The target is immunity protein 53 of a polymorphic toxin system from Sphingobacteriaceae. The site on it spans several strands, a short helical segment and surrounding loops rich in aspartate.

Target sequence: MEILKWLTDWYKSNCDGDWEHSYGVKIDTLDNPGWFVNIDLIDTKQDGKMISIKVENTDDDWYSIKSDGSVFEAYGDFSKLPFLISKFKEFVESTNVP

The starting design is an 87-residue minibinder: NNKMISKMIAIVLILISIVKIMLKYLREQGLEYSPMAKFLRMIAKQLQAIRLILRYMRLGKIGELIEFPKESAEYRGKGGPRWKKKQ

The binder's first two helices lie against target H21, D43, D47 and M50. Its third helix crosses the strands at target W62, K66 and Y75, and its tail reaches target N32 and D59. Below, residues belong to the binder unless marked as the target's. All structures and binding effects are computed rather than measured, so they may be mistaken. Each candidate is built from the best design so far and compared with it, and only improvements are carried forward.

The first candidate combines K20L, R27T and R51G, and its predicted binding outlook is strongly negative. K20 and R51 give up salt bridges to target D43 and D47, and R27, beside target G17, is shortened. The candidate cannot be placed reliably, plausibly because three positive charges vanish opposite an acidic surface.

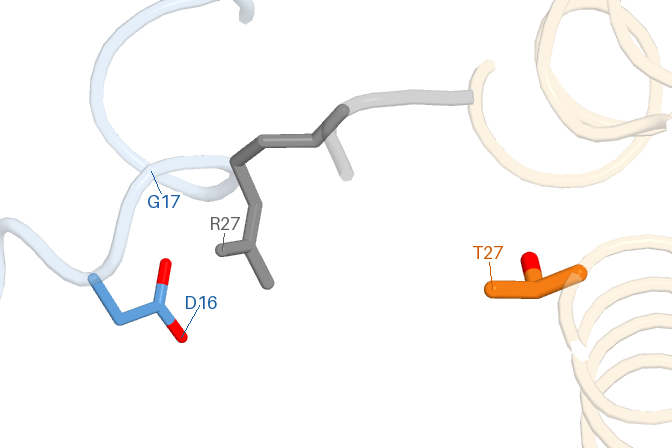
R27T overlaid on the earlier pose, with the old side chain gray, the new one orange, and target D16 and G17 blue. Each close-up shows one of several predicted models, with close polar atoms joined by dashes; the text goes by what most predictions agree on, which may be fewer bonds.

If R27H and R41S are applied, binding is expected to drop sharply. These arginines lie against target G17 and H21, respectively. Their length or charge may matter there, though the modelled complex is too uncertain to confirm it.

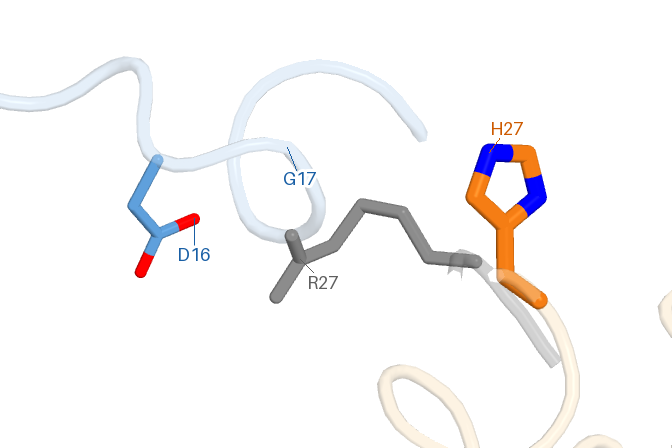
R27H overlaid on the earlier pose, near target D16 and G17.

Under K20M and G80Q, the interface is predicted to weaken. Methionine cannot form lysine's salt bridge to target D43, while glutamine replaces a flexible glycine grazing target N32. No dependable pose emerges, and either change could be responsible.

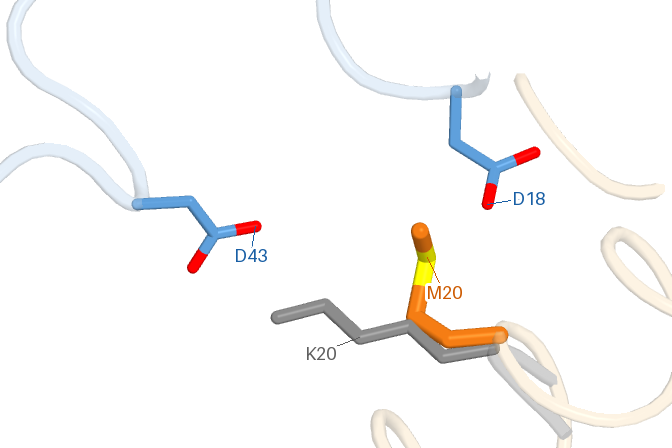
K20M with target D18 and D43.

With R76K and R82K, the binder is predicted to perform like the best design so far. Position 76 trades contact with target L30 for a salt bridge to target D28, while position 82 leaves target D59 and approaches the like charges of target K54 and K66. The binder shifts, costing its Y56 and Y75 some contacts, so gains and losses may cancel.

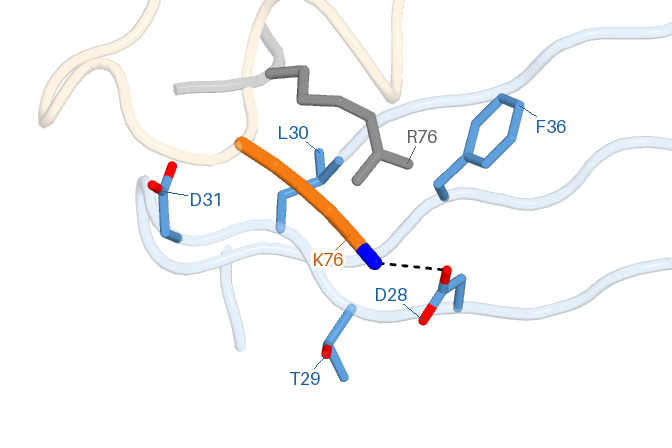
R76K with target D28, L30 and F36.

Following L23Q and E71Q, computed binding is essentially unaltered. Q23 settles against target D18, and R27 gains contacts with target D16 and D18, while position 71 still only brushes target Y75. Extra contacts need not make a better design.

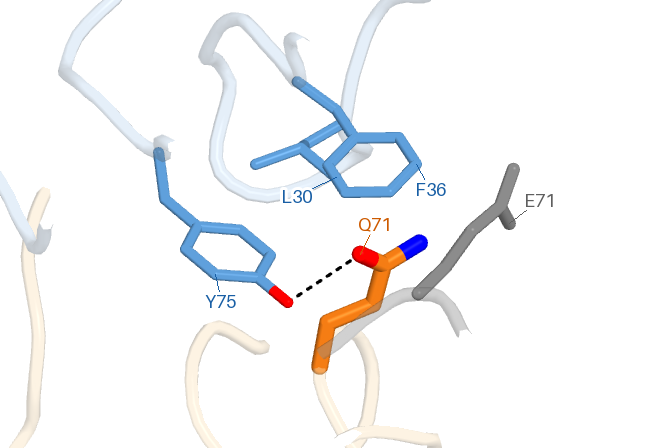
E71Q near target L30, F36 and Y75, with the old binder overlaid on the new pose.

For K20R with E32R, the predicted outlook is negative. Position 20, the partner of target D43, keeps its charge but changes shape, while position 32 reverses its charge beside target H21. With no trustworthy pose, the cause remains open.

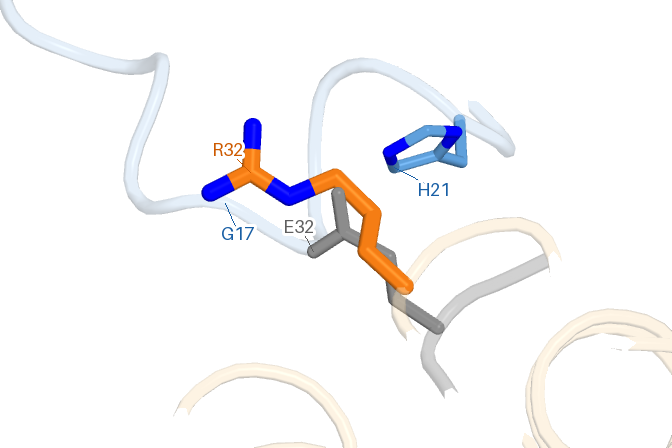
E32R with target G17 and H21.

If K45S and R76Y are introduced, binding is expected to stay flat. Serine loses lysine's contacts with target S22 and Y23, while Y76 leaves target L30 for target S64 and Y75. The pose moves, and the binder's Y75 lets go of target E56, W62 and S64, suggesting that one tyrosine gains at the other's expense.

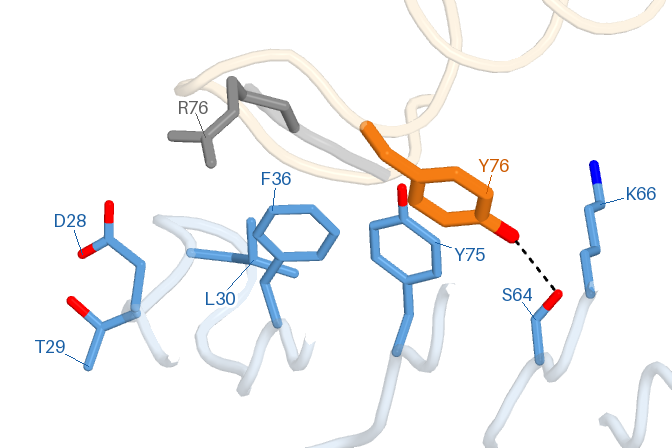
R76Y with target L30, S64 and Y75.

Under Y33L and Y75E, the modelled interface becomes weaker. Y33 touches target H21, and the binder's Y75 lies on target W62, S64 and Y75 while hydrogen bonding to target E56. The new arrangement is uncertain, but both rings are gone, and glutamate could repel target E56.

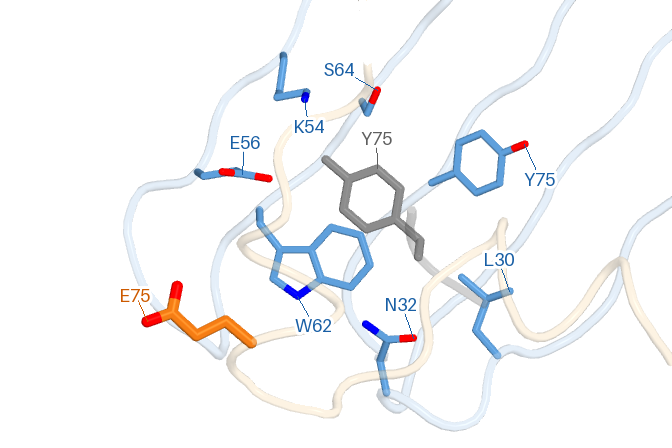
Y75E overlaid on the earlier pose, among target E56, W62, S64 and Y75.

With L23F and K70M, the binder is predicted to underperform the best design so far. L23 only skims target D18, K70 has no lasting partner, and the candidate has no reliable placement. The contacts do not explain this result.

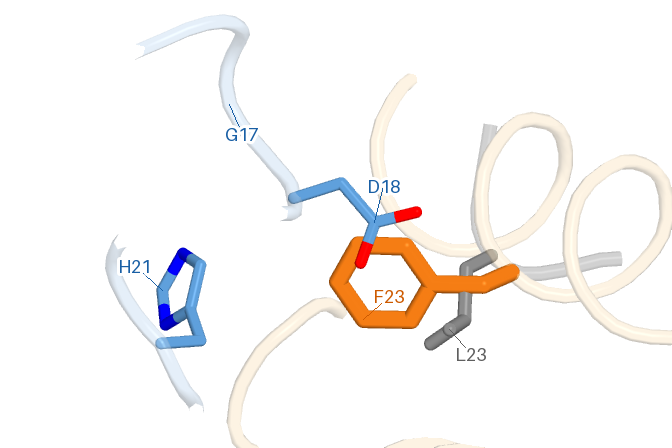
L23F with target G17, D18 and H21.

Following K70H, G79N and W83Q, predicted binding is about the same. Position 70 remains unengaged, and position 79 keeps its hydrogen bond to target D31, made through the binder's backbone. Position 83 loses target N32, and the binder's Y75 loses its bond to target E56, at no evident net cost.

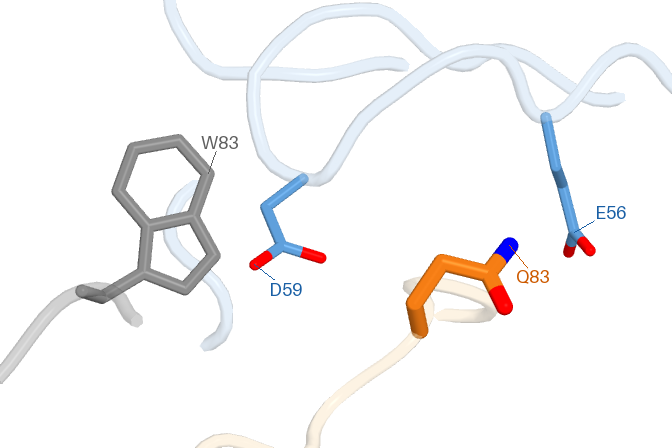
W83Q near target E56 and D59, with the old binder overlaid on the new pose.

For L52Y with W83Y, the predicted outlook is positive, and both changes are kept. Where leucine touched only target S70, Y52 lies against target I42, G69 and S70 and hydrogen bonds to target D47 and the backbone of target G48 and G69. A ring tipped with a hydroxyl seems well suited to this partly polar patch. Y83 moves from target N32 to target E56, D59 and W62, while R55 exchanges its salt bridge with target D47 for bonds to the target's backbone. Either tyrosine could supply the gain.

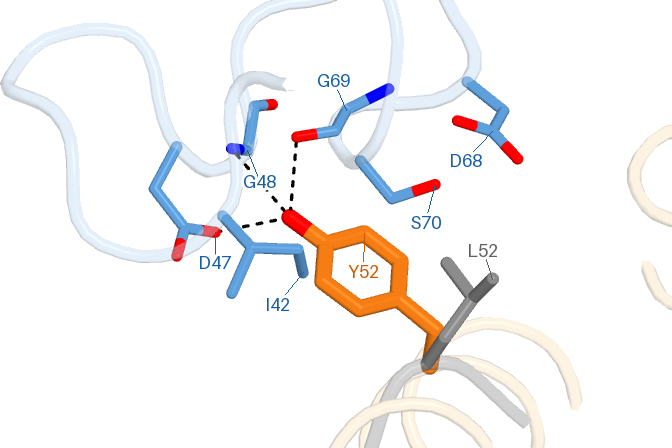
L52Y with target I42, D47, G48, G69 and S70.

If A44K, P69M and R82A are applied, binding is expected to go up, and all three carry forward. K44 makes a salt bridge to target D18 where alanine had no partner. A82 largely releases target N32, and M69 stays off the target. Its neighbor F68 gains a backbone hydrogen bond to target K66, perhaps because removing proline frees the helix, and elsewhere E32 bonds to target H21. The contributions cannot be separated.

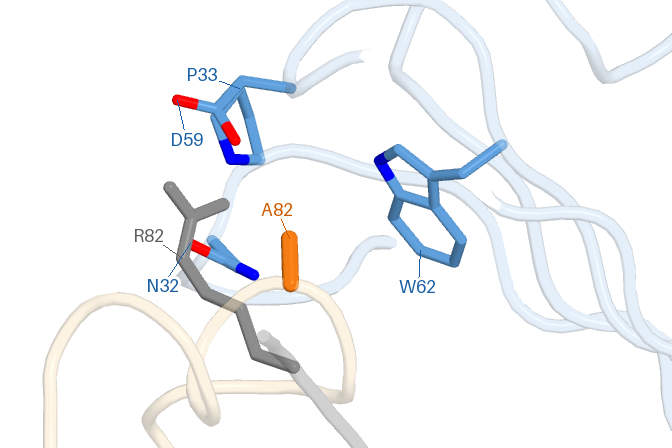
R82A with target N32, P33, D59 and W62.

Under R51A, R55P and A82L, the interface is predicted to become weaker. All three positions disengage, removing R51's salt bridge to target D47 and R55's bond to target G48. Y52 turns from target I42, D47 and G48 toward target D68. Proline may also distort the second helix.

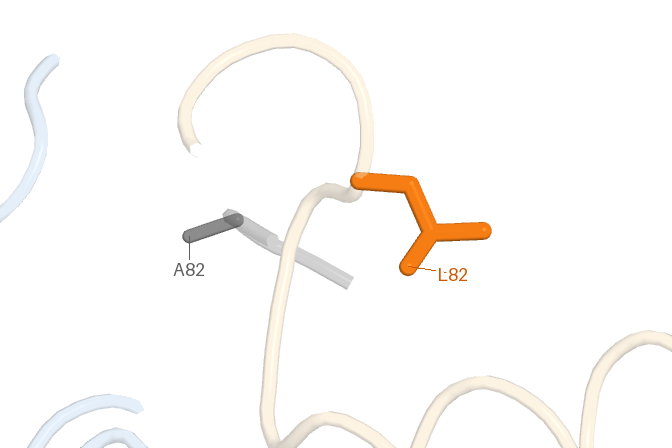
A82L, with the old binder overlaid on the new pose.

With R27W and Y56W, the binder is predicted to fall far below the best design so far. The tryptophans retain the earlier contacts with target G17, M50 and D68, although E32 loses its hydrogen bond to target H21. That hardly explains so large a drop; losing a positive charge near acidic residues may contribute.

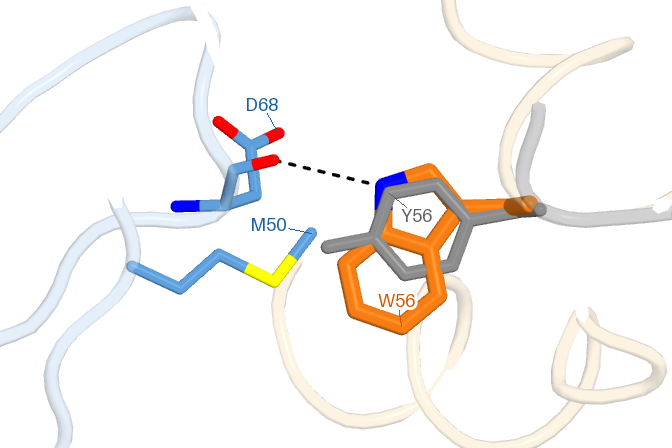
Y56W with target M50 and D68.

Following R41N, S72Y and G80S, computed binding is greatly reduced. Beforehand, R41 rests on target H21, S72 hydrogen bonds to target K66 and E73, and G80 grazes target N32. No convincing pose remains; asparagine may be too short, or tyrosine too bulky for serine's place.

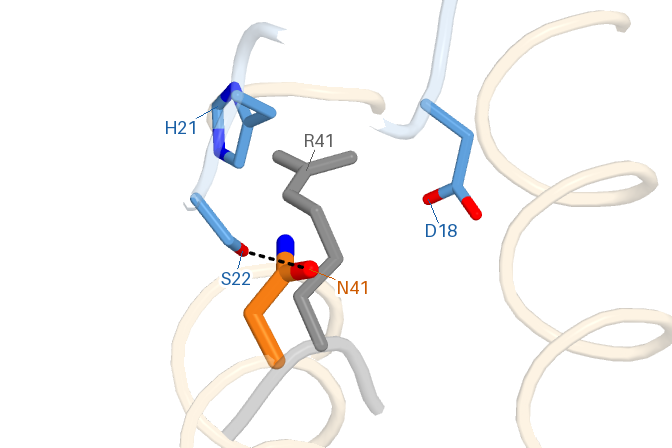
R41N with target D18, H21 and S22.

For Y56H with A82Q, the predicted outlook is negative. H56 still touches target M50 and D68 but lacks tyrosine's hydrogen bond to the latter's backbone, possibly for want of reach. Q82 loses a faint contact with target N32.

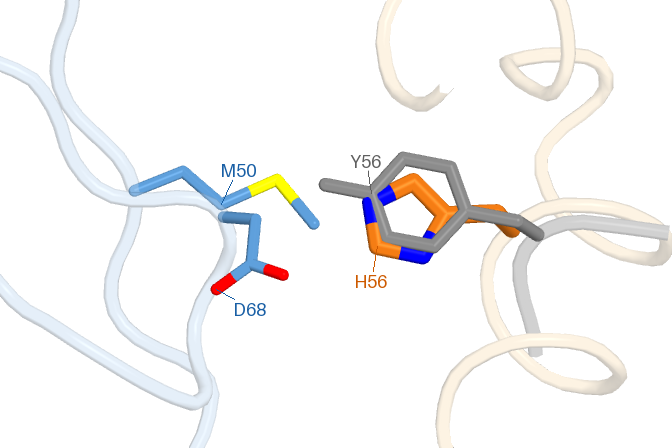
Y56H with target M50 and D68.

If Y56K and F68H are applied, binding is expected to go down. K56 loses target M50 and the bond to target D68's backbone. F68 covers target K66, S67, D68, V71 and E73, whereas histidine only touches target K66 and bonds to target E73. New polar contacts elsewhere apparently cannot replace the lost packing.

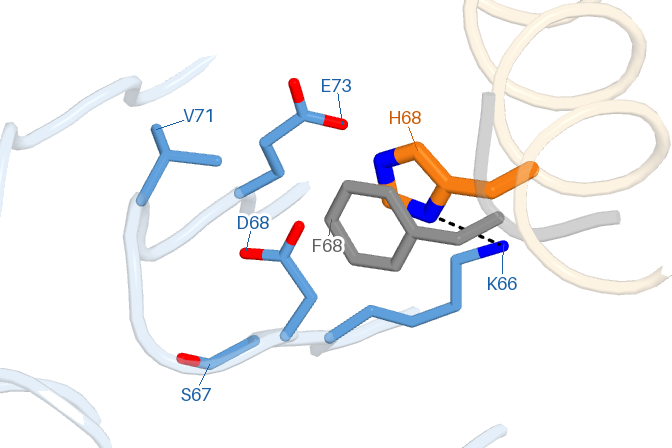
F68H with target K66, S67, D68, V71 and E73.

Under G77E and K78H, the modelled interface becomes stronger, and both changes are kept. Position 78 trades contact with target D31 for a backbone hydrogen bond to target N32, and the binder's Y75 regains its bond to target E56. E77 has no stable target partner, but may steady the helix better than glycine.

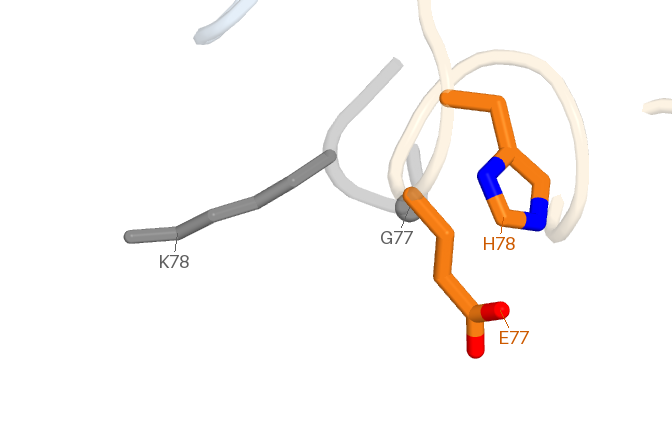
K78H and G77E, with the old binder overlaid on the new pose.

The best design overall carries A44K, L52Y, P69M, G77E, K78H, R82A and W83Y, and is predicted to bind far better than the start, with a confidently modelled interface: NNKMISKMIAIVLILISIVKIMLKYLREQGLEYSPMAKFLRMIKKQLQAIRYILRYMRLGKIGELIEFMKESAEYREHGGPAYKKKQ

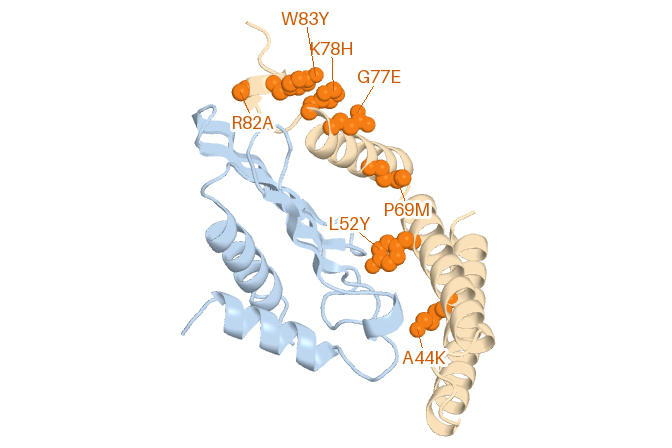
The final complex, with the target pale blue, the binder pale orange and the changed side chains as orange spheres.

Against this target, the predictions favor positive side chains facing the acidic loops: K20 at target D43, K44 at target D18 and R51 at target D47. They also favor arginines at 27 and 41, beside target G17 and H21. Every candidate replacing either is predicted to fare far worse, though always with other changes present.

Aromatic residues carry much of the remaining interface. The predictions favor tyrosines at 52, 56 and 75, where packing combines with hydrogen bonding, and phenylalanine at 68 across the target's strands. Small, polar S72 fits beside target K66 and E73, while position 76 and parts of the tail appear more tolerant. Since no change is tested alone, each of these preferences remains an inference. The predictions argue against stripping positive charge from the first two helices, putting proline in the second, crowding position 72, enlarging Y56 to tryptophan, or exchanging the rings at 56, 68 and 75 for smaller or charged side chains.